# Fitting a minibinder to a pseudouridine-5' phosphatase

Let us begin with the surface the binder covered: a stretch of helices offering both nonpolar patches and charged side chains, next to a pocket rimmed by loops. It belonged to pseudouridine-5' phosphatase from Lachnospiraceae.

The target sequence: MIKGAIFDMDGLMFDTERLAKQGWLSAAKQLNYPITEEMIDHIRGTNVAYSKKLFLTTYGEKVDYDLARKVRTDYVNEWIEEHGVPIKKGLKELLSYLKEKEIPCAVATSTHRELATKYLKMAGVFDYFTEVVFGDEVSKGKPDPEIFLTAASKLGVSCKDCIILEDSPHGIKAGFAAGAKVIGIEDLTPLAKESLEMTTWVCESLDQVIEKIK

The starting binder, 74 residues long: QEKYVPTREELLELFTLAYDALAKMNPDEGPPTLEEVGKSFAARLEVYLEYKNAQLAGDDDALGRESSDDDDQQ

Structure prediction before any mutation:
């Protein structure tokens, strides 16, 4: 019996990685930079420090990484201001199902409180979640299980009785280490074999989770 | 301390990225030479291994995902 559901946010609930790719493509076009789609796909899900070093190694002075990233970020922000935060397929269906089954839901996000709350409210899903654990509330980030253990504790349940919904290798590893049933949602980058071995189920969209947990 | 070992697929990806980037940056020079690609691949591999080893040691900033808007003050 599932007693709680814990959701990652970025890339899992919101289609922000696709939007960020469009932002990078827009930056490359606007600045006439030779940034390839393959480079954009490669850096997705990595950290800024690595991406910046890789751009410097690859492009040297032909690309100003900080300028390109600013144009990318401005594109994303303008898009979200105009259209709202893009919601991943099946999110509201899954949340409605969990609410009907009286399974409490939490968010566990590396995103800070202000931005995460803004996005959850923009999407109209904030009230589905009993608890939100923000990145600044934990001492260790994913792949450490702390954020998920904290979320389960706030819900008043054991992580072993929870499902954890994730799209990233670090998040899947964190959920596995927390002892939960990890559901991997594949997005722009397929999950590697190591990540697949740590998941209980893999779905292409959040609504597909309903059939796995019935 | 554990050291990251890349897969054959990761090495091929880094090599392909080196080739594609050189070709796009210099479209009028014909295909990049083996020496150019090899130097670019080696440099990228060094950066990649530094990143992956930092992840293994717990040193990477999980809050700073490339696609995230949280890192706005750089």
């Amino acid at each position: 019996m599932i007693k709680g559901a814990i959701f990652d946010m970025d890339g899992l609930m919101f289609d922000t990685e696709r939007l960020a790719k469009q932002g990078w493509l827009s930056a490359a076009k606007q600045l006439n930079y030779p940034i390839t789609e393959e480079m954009i796909d490669h850096i997705r899900g990595t950290n800024v420090a690595y991406s910046k070093k890789l751009f410097l190694t690859t492009y040297g002075e032909k690309v100003d990484y900080d300028l390109a990233r600013k144009v990318r970020t401005d594109y994303v922000n303008e898009w979200i201001e105009e259209h709202g935060v893009p919601i991943k397929k099946g999110l509201k269906e899954l949340l409605s199902y969990l609410k009907e089954k009286e399974i409490p839901c939490a968010v566990a996000t590396s995103t800070h409180r202000e931005l995460a709350t803004k996005y959850l409210k923009m999407a109209g899903v904030f009230d589905y979640f009993t608890e939100v654990v923000f990145g600044d509330e934990v001492s260790k980030g994913k792949p450490d299980p702390e954020i998920f253990l904290t979320a389960a504790s706030k819900l008043g349940v054991s992580c072993k009785d929870c499902i954890i919904l994730e799209d990233s290798p670090h998040g899947i590893k964190a959920g596995f280490a927390a002892g939960a049933k990890v559901i991997g949602i594949e997005d722009l980058t397929p999950l590697a074999k190591e990540s697949l071995e740590m998941t209980t189920w893999v779905c292409e969209s959040l609504d597909q989770v309903i059939e796995k947990i019935k | 301390q554990e050291k990251y070992v890349p897969t054959r697929e990761e090495l091929l990806e880094l090599f392909t990225l080196a080739y594609d980037a050189l070709a796009k940056m210099n479209p009028d020079e014909g295909p990049p030479t083996l020496e150019e690609v090899g130097k670019s691949f080696a440099a990228r591999l060094e950066v990649y291994l530094e990143y992956k080893n930092a992840q293994l040691a717990g040193d990477d900033d999980a809050l700073g995902r490339e696609s995230s808007d949280d890192d706005d003050q750089q």

The binder laid two helices against the target and extended an acidic tail along it. Every structure and outcome here was computed, and none was tested by experiment. Each mutant was built from the best design so far, the working design, and compared with it. Replacements always name binder residues.

## 1. E13D, D20Y and A62D

On the first helix, E13 hydrogen-bonded to target H42, and D20 sat near the like charge of target E38. A62, in the tail, had no steady partner.

Predicted binding was improved, and this mutant became the working design. D13 kept the hydrogen bond, Y20 packed against E38, and D62 remained unengaged. Trading repulsion for packing plausibly helped, though no replacement was tested alone.

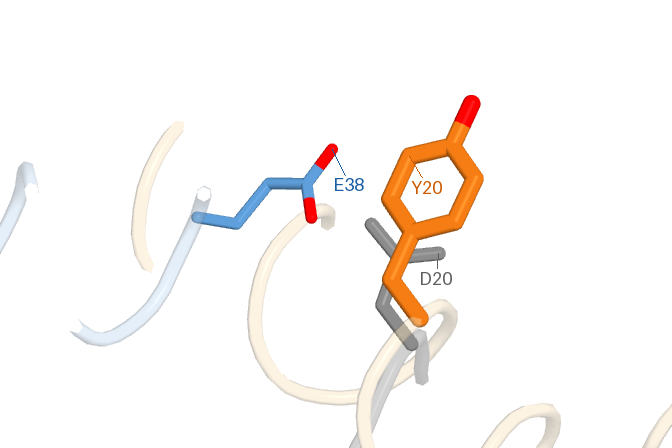
D20Y beside target E38, with the old side chain gray, the new one orange and target residues blue. These views use one predicted model apiece and draw its polar contacts as dashes; the text goes by what most predictions agree on, which may be fewer bonds.

## 2. Y20G, A43S and Y51Q

Y20 rested on target E38. On the second helix, A43 grazed target T57, while Y51 lay against target T46, N47 and Y50.

Predicted affinity fell sharply, and no reliable binding pose emerged. Losing both aromatic rings may have removed too much packing, and glycine may also have loosened the helix.

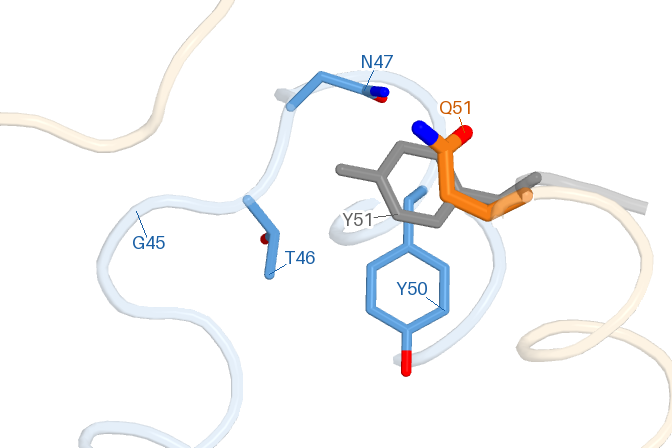
Y51Q with target G45, T46, N47 and Y50.

## 3. L17I, M25E and D72I

In the first helix, L17 packed on target M39 and H42, and M25 on target P34, T58, Y59 and K62. The tail's D72 only brushed target H112.

Together these replacements were predicted to weaken binding greatly, leaving the binder's placement uncertain. A charge in methionine's largely nonpolar seat was one suspect; branching near the backbone at 17 was another.

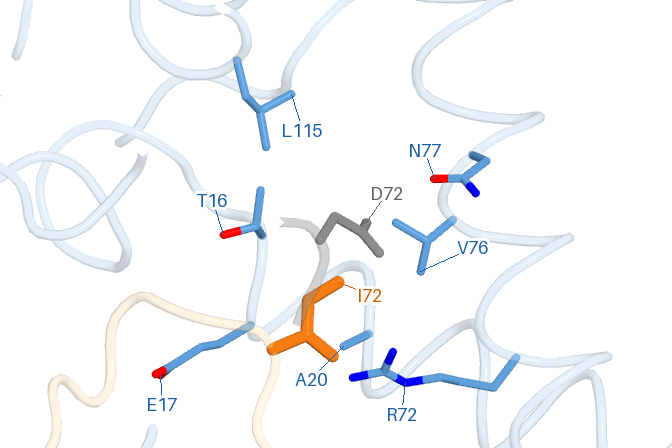
D72I overlaid on the earlier pose, with target residues including R72, V76 and L115.

## 4. L63I and R65L

Here in the tail, L63 skimmed target V48 and A49, and R65 hydrogen-bonded through its backbone to target R69.

Predicted binding was essentially unchanged, so the working design stayed. I63 grazed target N47, and L65 lightly touched the loop around it and R69. Apparently neither nonpolar side chain found a snug seat.

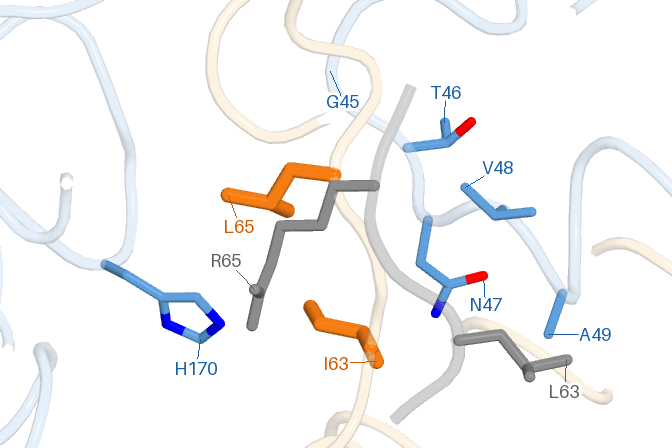
R65L and L63I near target T46, N47, V48 and A49.

## 5. A21E and S67K

A21, on the first helix, made slight contact with target T36 and T58, as did the tail's S67 with target E17 and R72.

Predicted affinity held about level, and the pair was not kept. E21 hydrogen-bonded to target T36 and Y59, and K67 to target S110. But the pose shifted, and binder G64 lost its backbone bond to target V48, among other losses that may have offset the gains.

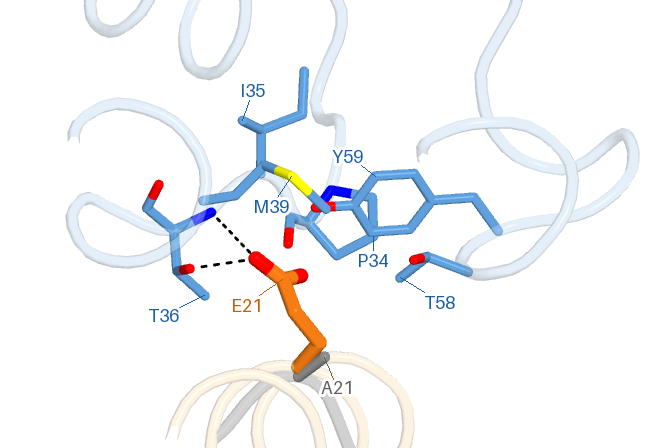
A21E among target T36, M39, T58 and Y59.

## 6. N26R

N26, just past the first helix, had only a glancing contact with target K62.

Predicted binding remained much the same, and asparagine stayed. The arginine found no lasting partner, suggesting that this side chain added little to the interface.

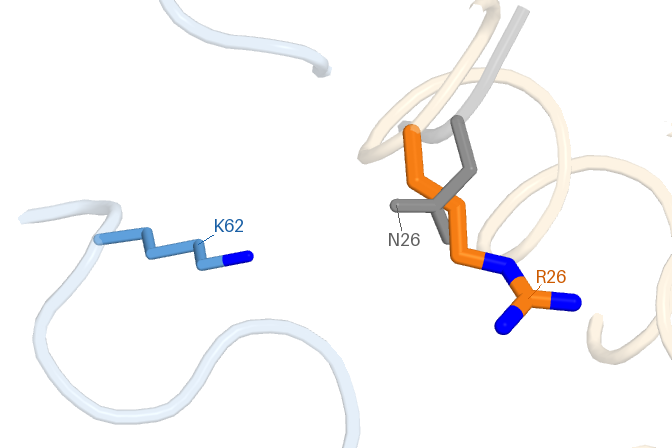
N26R near target K62.

## 7. L17I, Y51I and D70S

L17 sat against target M39 and H42, and Y51 against target T46, N47 and Y50. D70, in the tail, had no steady contact at this stage.

Predicted binding was greatly reduced, with no dependable model of the complex. Isoleucine may have fitted either helical site poorly. Notice that L17I and the loss of Y51 had each appeared in an earlier setback, though never alone.

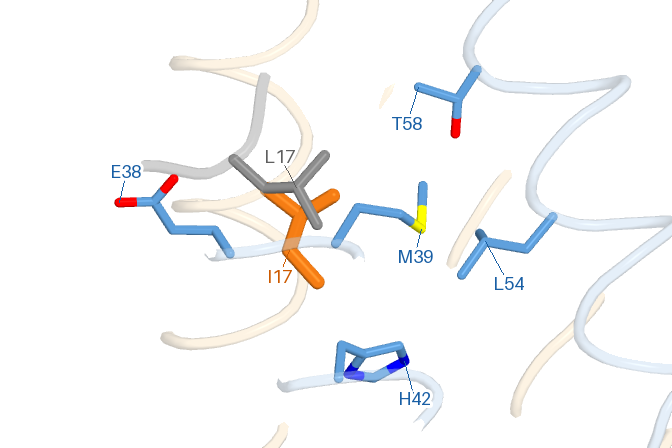
L17I with target E38, M39, H42, L54 and T58.

## 8. A21V, E50R and E66L

A21 lightly touched target T36 and T58, and the second helix's E50 formed a salt bridge with target K53. The tail's E66 packed on target I43 and S51, hydrogen-bonded to target Y65 and paired with target R69.

Predicted affinity dropped steeply, and the binder could not be placed with confidence. Arginine at 50 would face a like charge, and leucine at 66 could not reproduce glutamate's polar side-chain bonds. Either might have been costly.

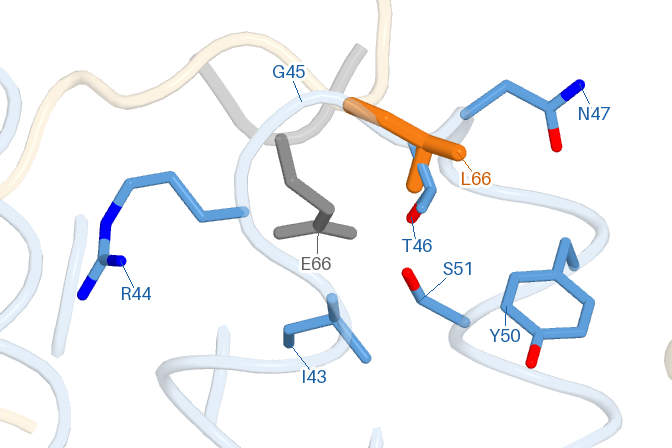
E66L overlaid on the earlier pose, with target residues including I43, T46 and S51.

## 9. D61S

D61 lay in the tail without a consistent target partner.

Serine left predicted binding about unchanged and was not adopted. It grazed target K142, and binder D62 now packed on that lysine, evidently to little effect.

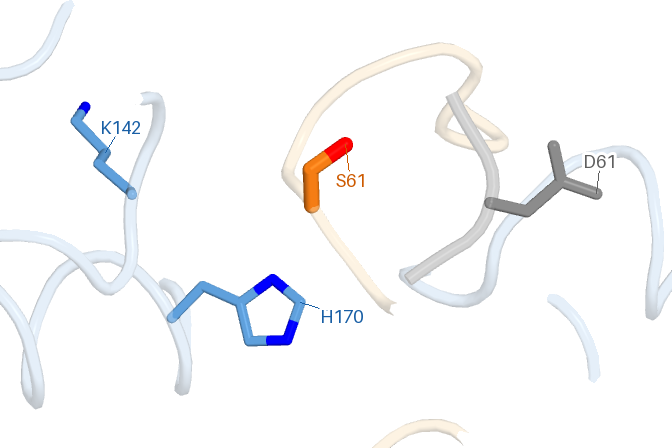
D61S near target K142 and H170, with the old binder overlaid on the new pose.

## 10. A43R and E50K

We return to the second helix, where A43 brushed target T57 and E50 paired with target K53.

The mutant was predicted to weaken binding severely and yielded no convincing pose. Both mutants with a positive charge at 50 had now fared badly, consistent with repulsion from K53, although arginine at 43 could also have contributed.

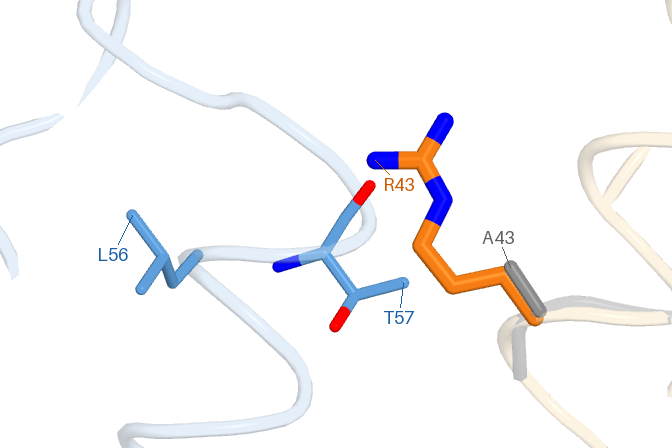
A43R overlaid on the earlier pose, beside target L56 and T57.

## 11. M25W and N26F

M25 nestled among target P34, T58, Y59 and K62, while N26 just reached K62.

Predicted affinity fell a long way, and the pose became uncertain. Since 26 had tolerated a long arginine, suspicion leaned toward tryptophan crowding a site suited to flexible methionine, but phenylalanine was not cleared.

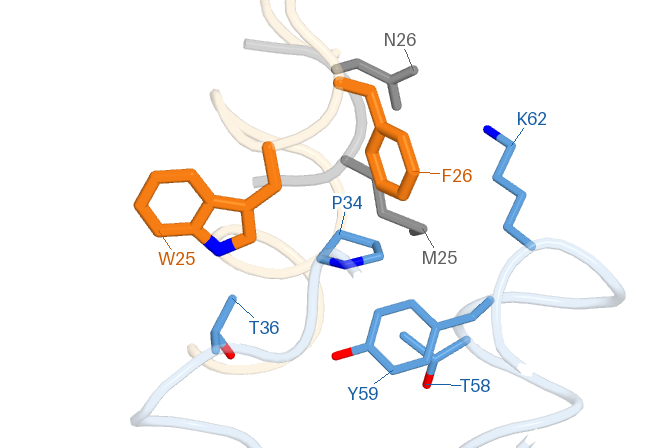
M25W and N26F with target P34, T36, T58, Y59 and K62.

## 12. S67D

S67 made only light contact with target E17 and R72.

This single replacement was predicted to strengthen binding and entered the working design. The local contacts did not explain it, since D67 sat near the like charge of E17. Elsewhere, binder D61 packed on target G141 and binder D62 hydrogen-bonded to the backbone of target K142, so the tail may have settled better as a whole.

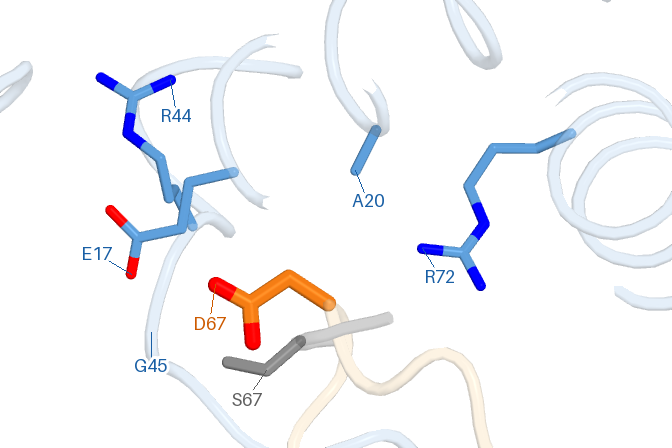
S67D with target residues including E17, R44 and R72.

## 13. A43P and R44I

Early in the second helix, A43 grazed target T57. R44 packed on target L54 and T58 and hydrogen-bonded to the latter.

Predicted affinity rose, and both replacements were carried forward. P43 packed on T57, I44 kept the packing without the hydrogen bond, and binder V47 gained L54, though binder M25 lost T58. Compact nonpolar side chains seemed to suit this patch, but their separate contributions were unknown.

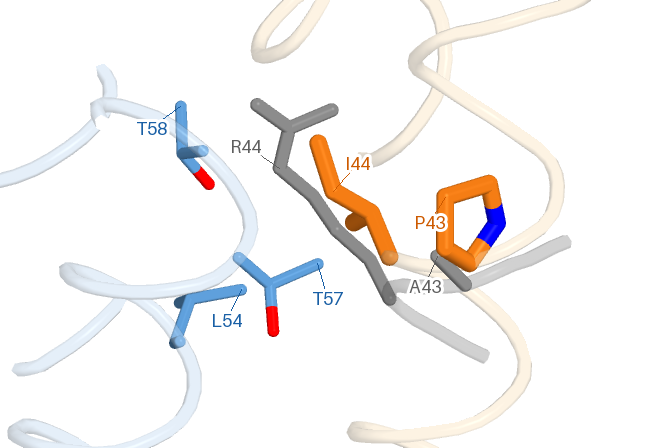
R44I and A43P against target L54, T57 and T58.

## 14. V47W, Y48I and Y51F

Further along that helix, V47 packed on target Y50, K53, L54 and T57. Y48 lay against target H42 and Y50, and Y51 against target T46, N47 and Y50.

Predicted binding was reduced, and the mutant was set aside. W47 lost T57, I48 and F51 retained only Y50, and binder E50's salt bridge disappeared. Bulky tryptophan may have displaced the helix while the smaller residues reached less of the target.

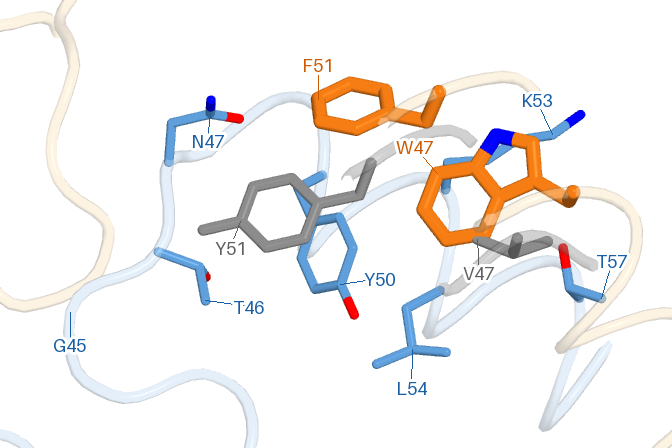
V47W and Y51F with target residues including T46, N47, Y50, K53 and L54.

## 15. L63M

By now, the tail's L63 packed on target S110 and G141.

Predicted binding was about unchanged, and leucine stayed. M63 held only G141. Binder D70 gained packing on target T111, while binder D60 and D61 lost hydrogen bonds to target H170 and G141, perhaps an even trade.

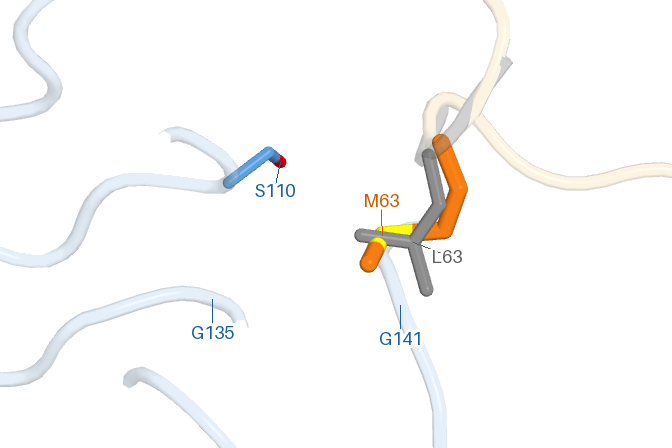
L63M near target S110, G135 and G141.

## What the predictions favored

The best design was mutant 13, which carried E13D, D20Y, A43P, R44I, A62D and S67D. Its modelled interface was confident, and its predicted binding was far better than the starting binder's.

Its sequence: QEKYVPTREELLDLFTLAYYALAKMNPDEGPPTLEEVGKSFAPILEVYLEYKNAQLAGDDDDLGREDSDDDDQQ

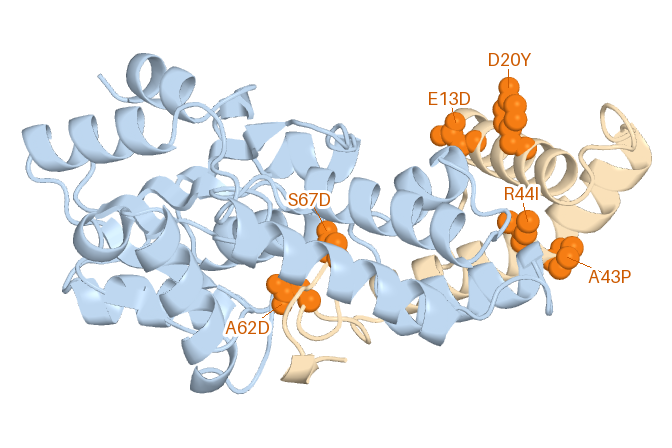
The final complex, with the target pale blue, the binder pale orange and side chains that differ from the start as orange spheres.

So what did this target want? On the first helix, the predictions favored leucine at 17 against target M39 and H42, tyrosine at 20 over target E38, and flexible methionine at 25 beside target P34 and Y59. On the second, they favored compact nonpolar residues at 43, 44 and 47 around target L54 and T57, tyrosines at 48 and 51 against target Y50, and an acid at 50 facing target K53.

In the tail, they favored acidic residues, with E66 hydrogen-bonded to target W24, D69 paired with target R72, and aspartate at 67, while the backbone bonded to target T46, V48 and K142. Binder positions 61, 63 and 65 tolerated the replacements tried.

The changes to avoid were positive charge at 50, charge or bulk at 25, isoleucine at 17, leucine at 66 and loss of the interface tyrosines. Each warning came from combined replacements, so each remained an inference.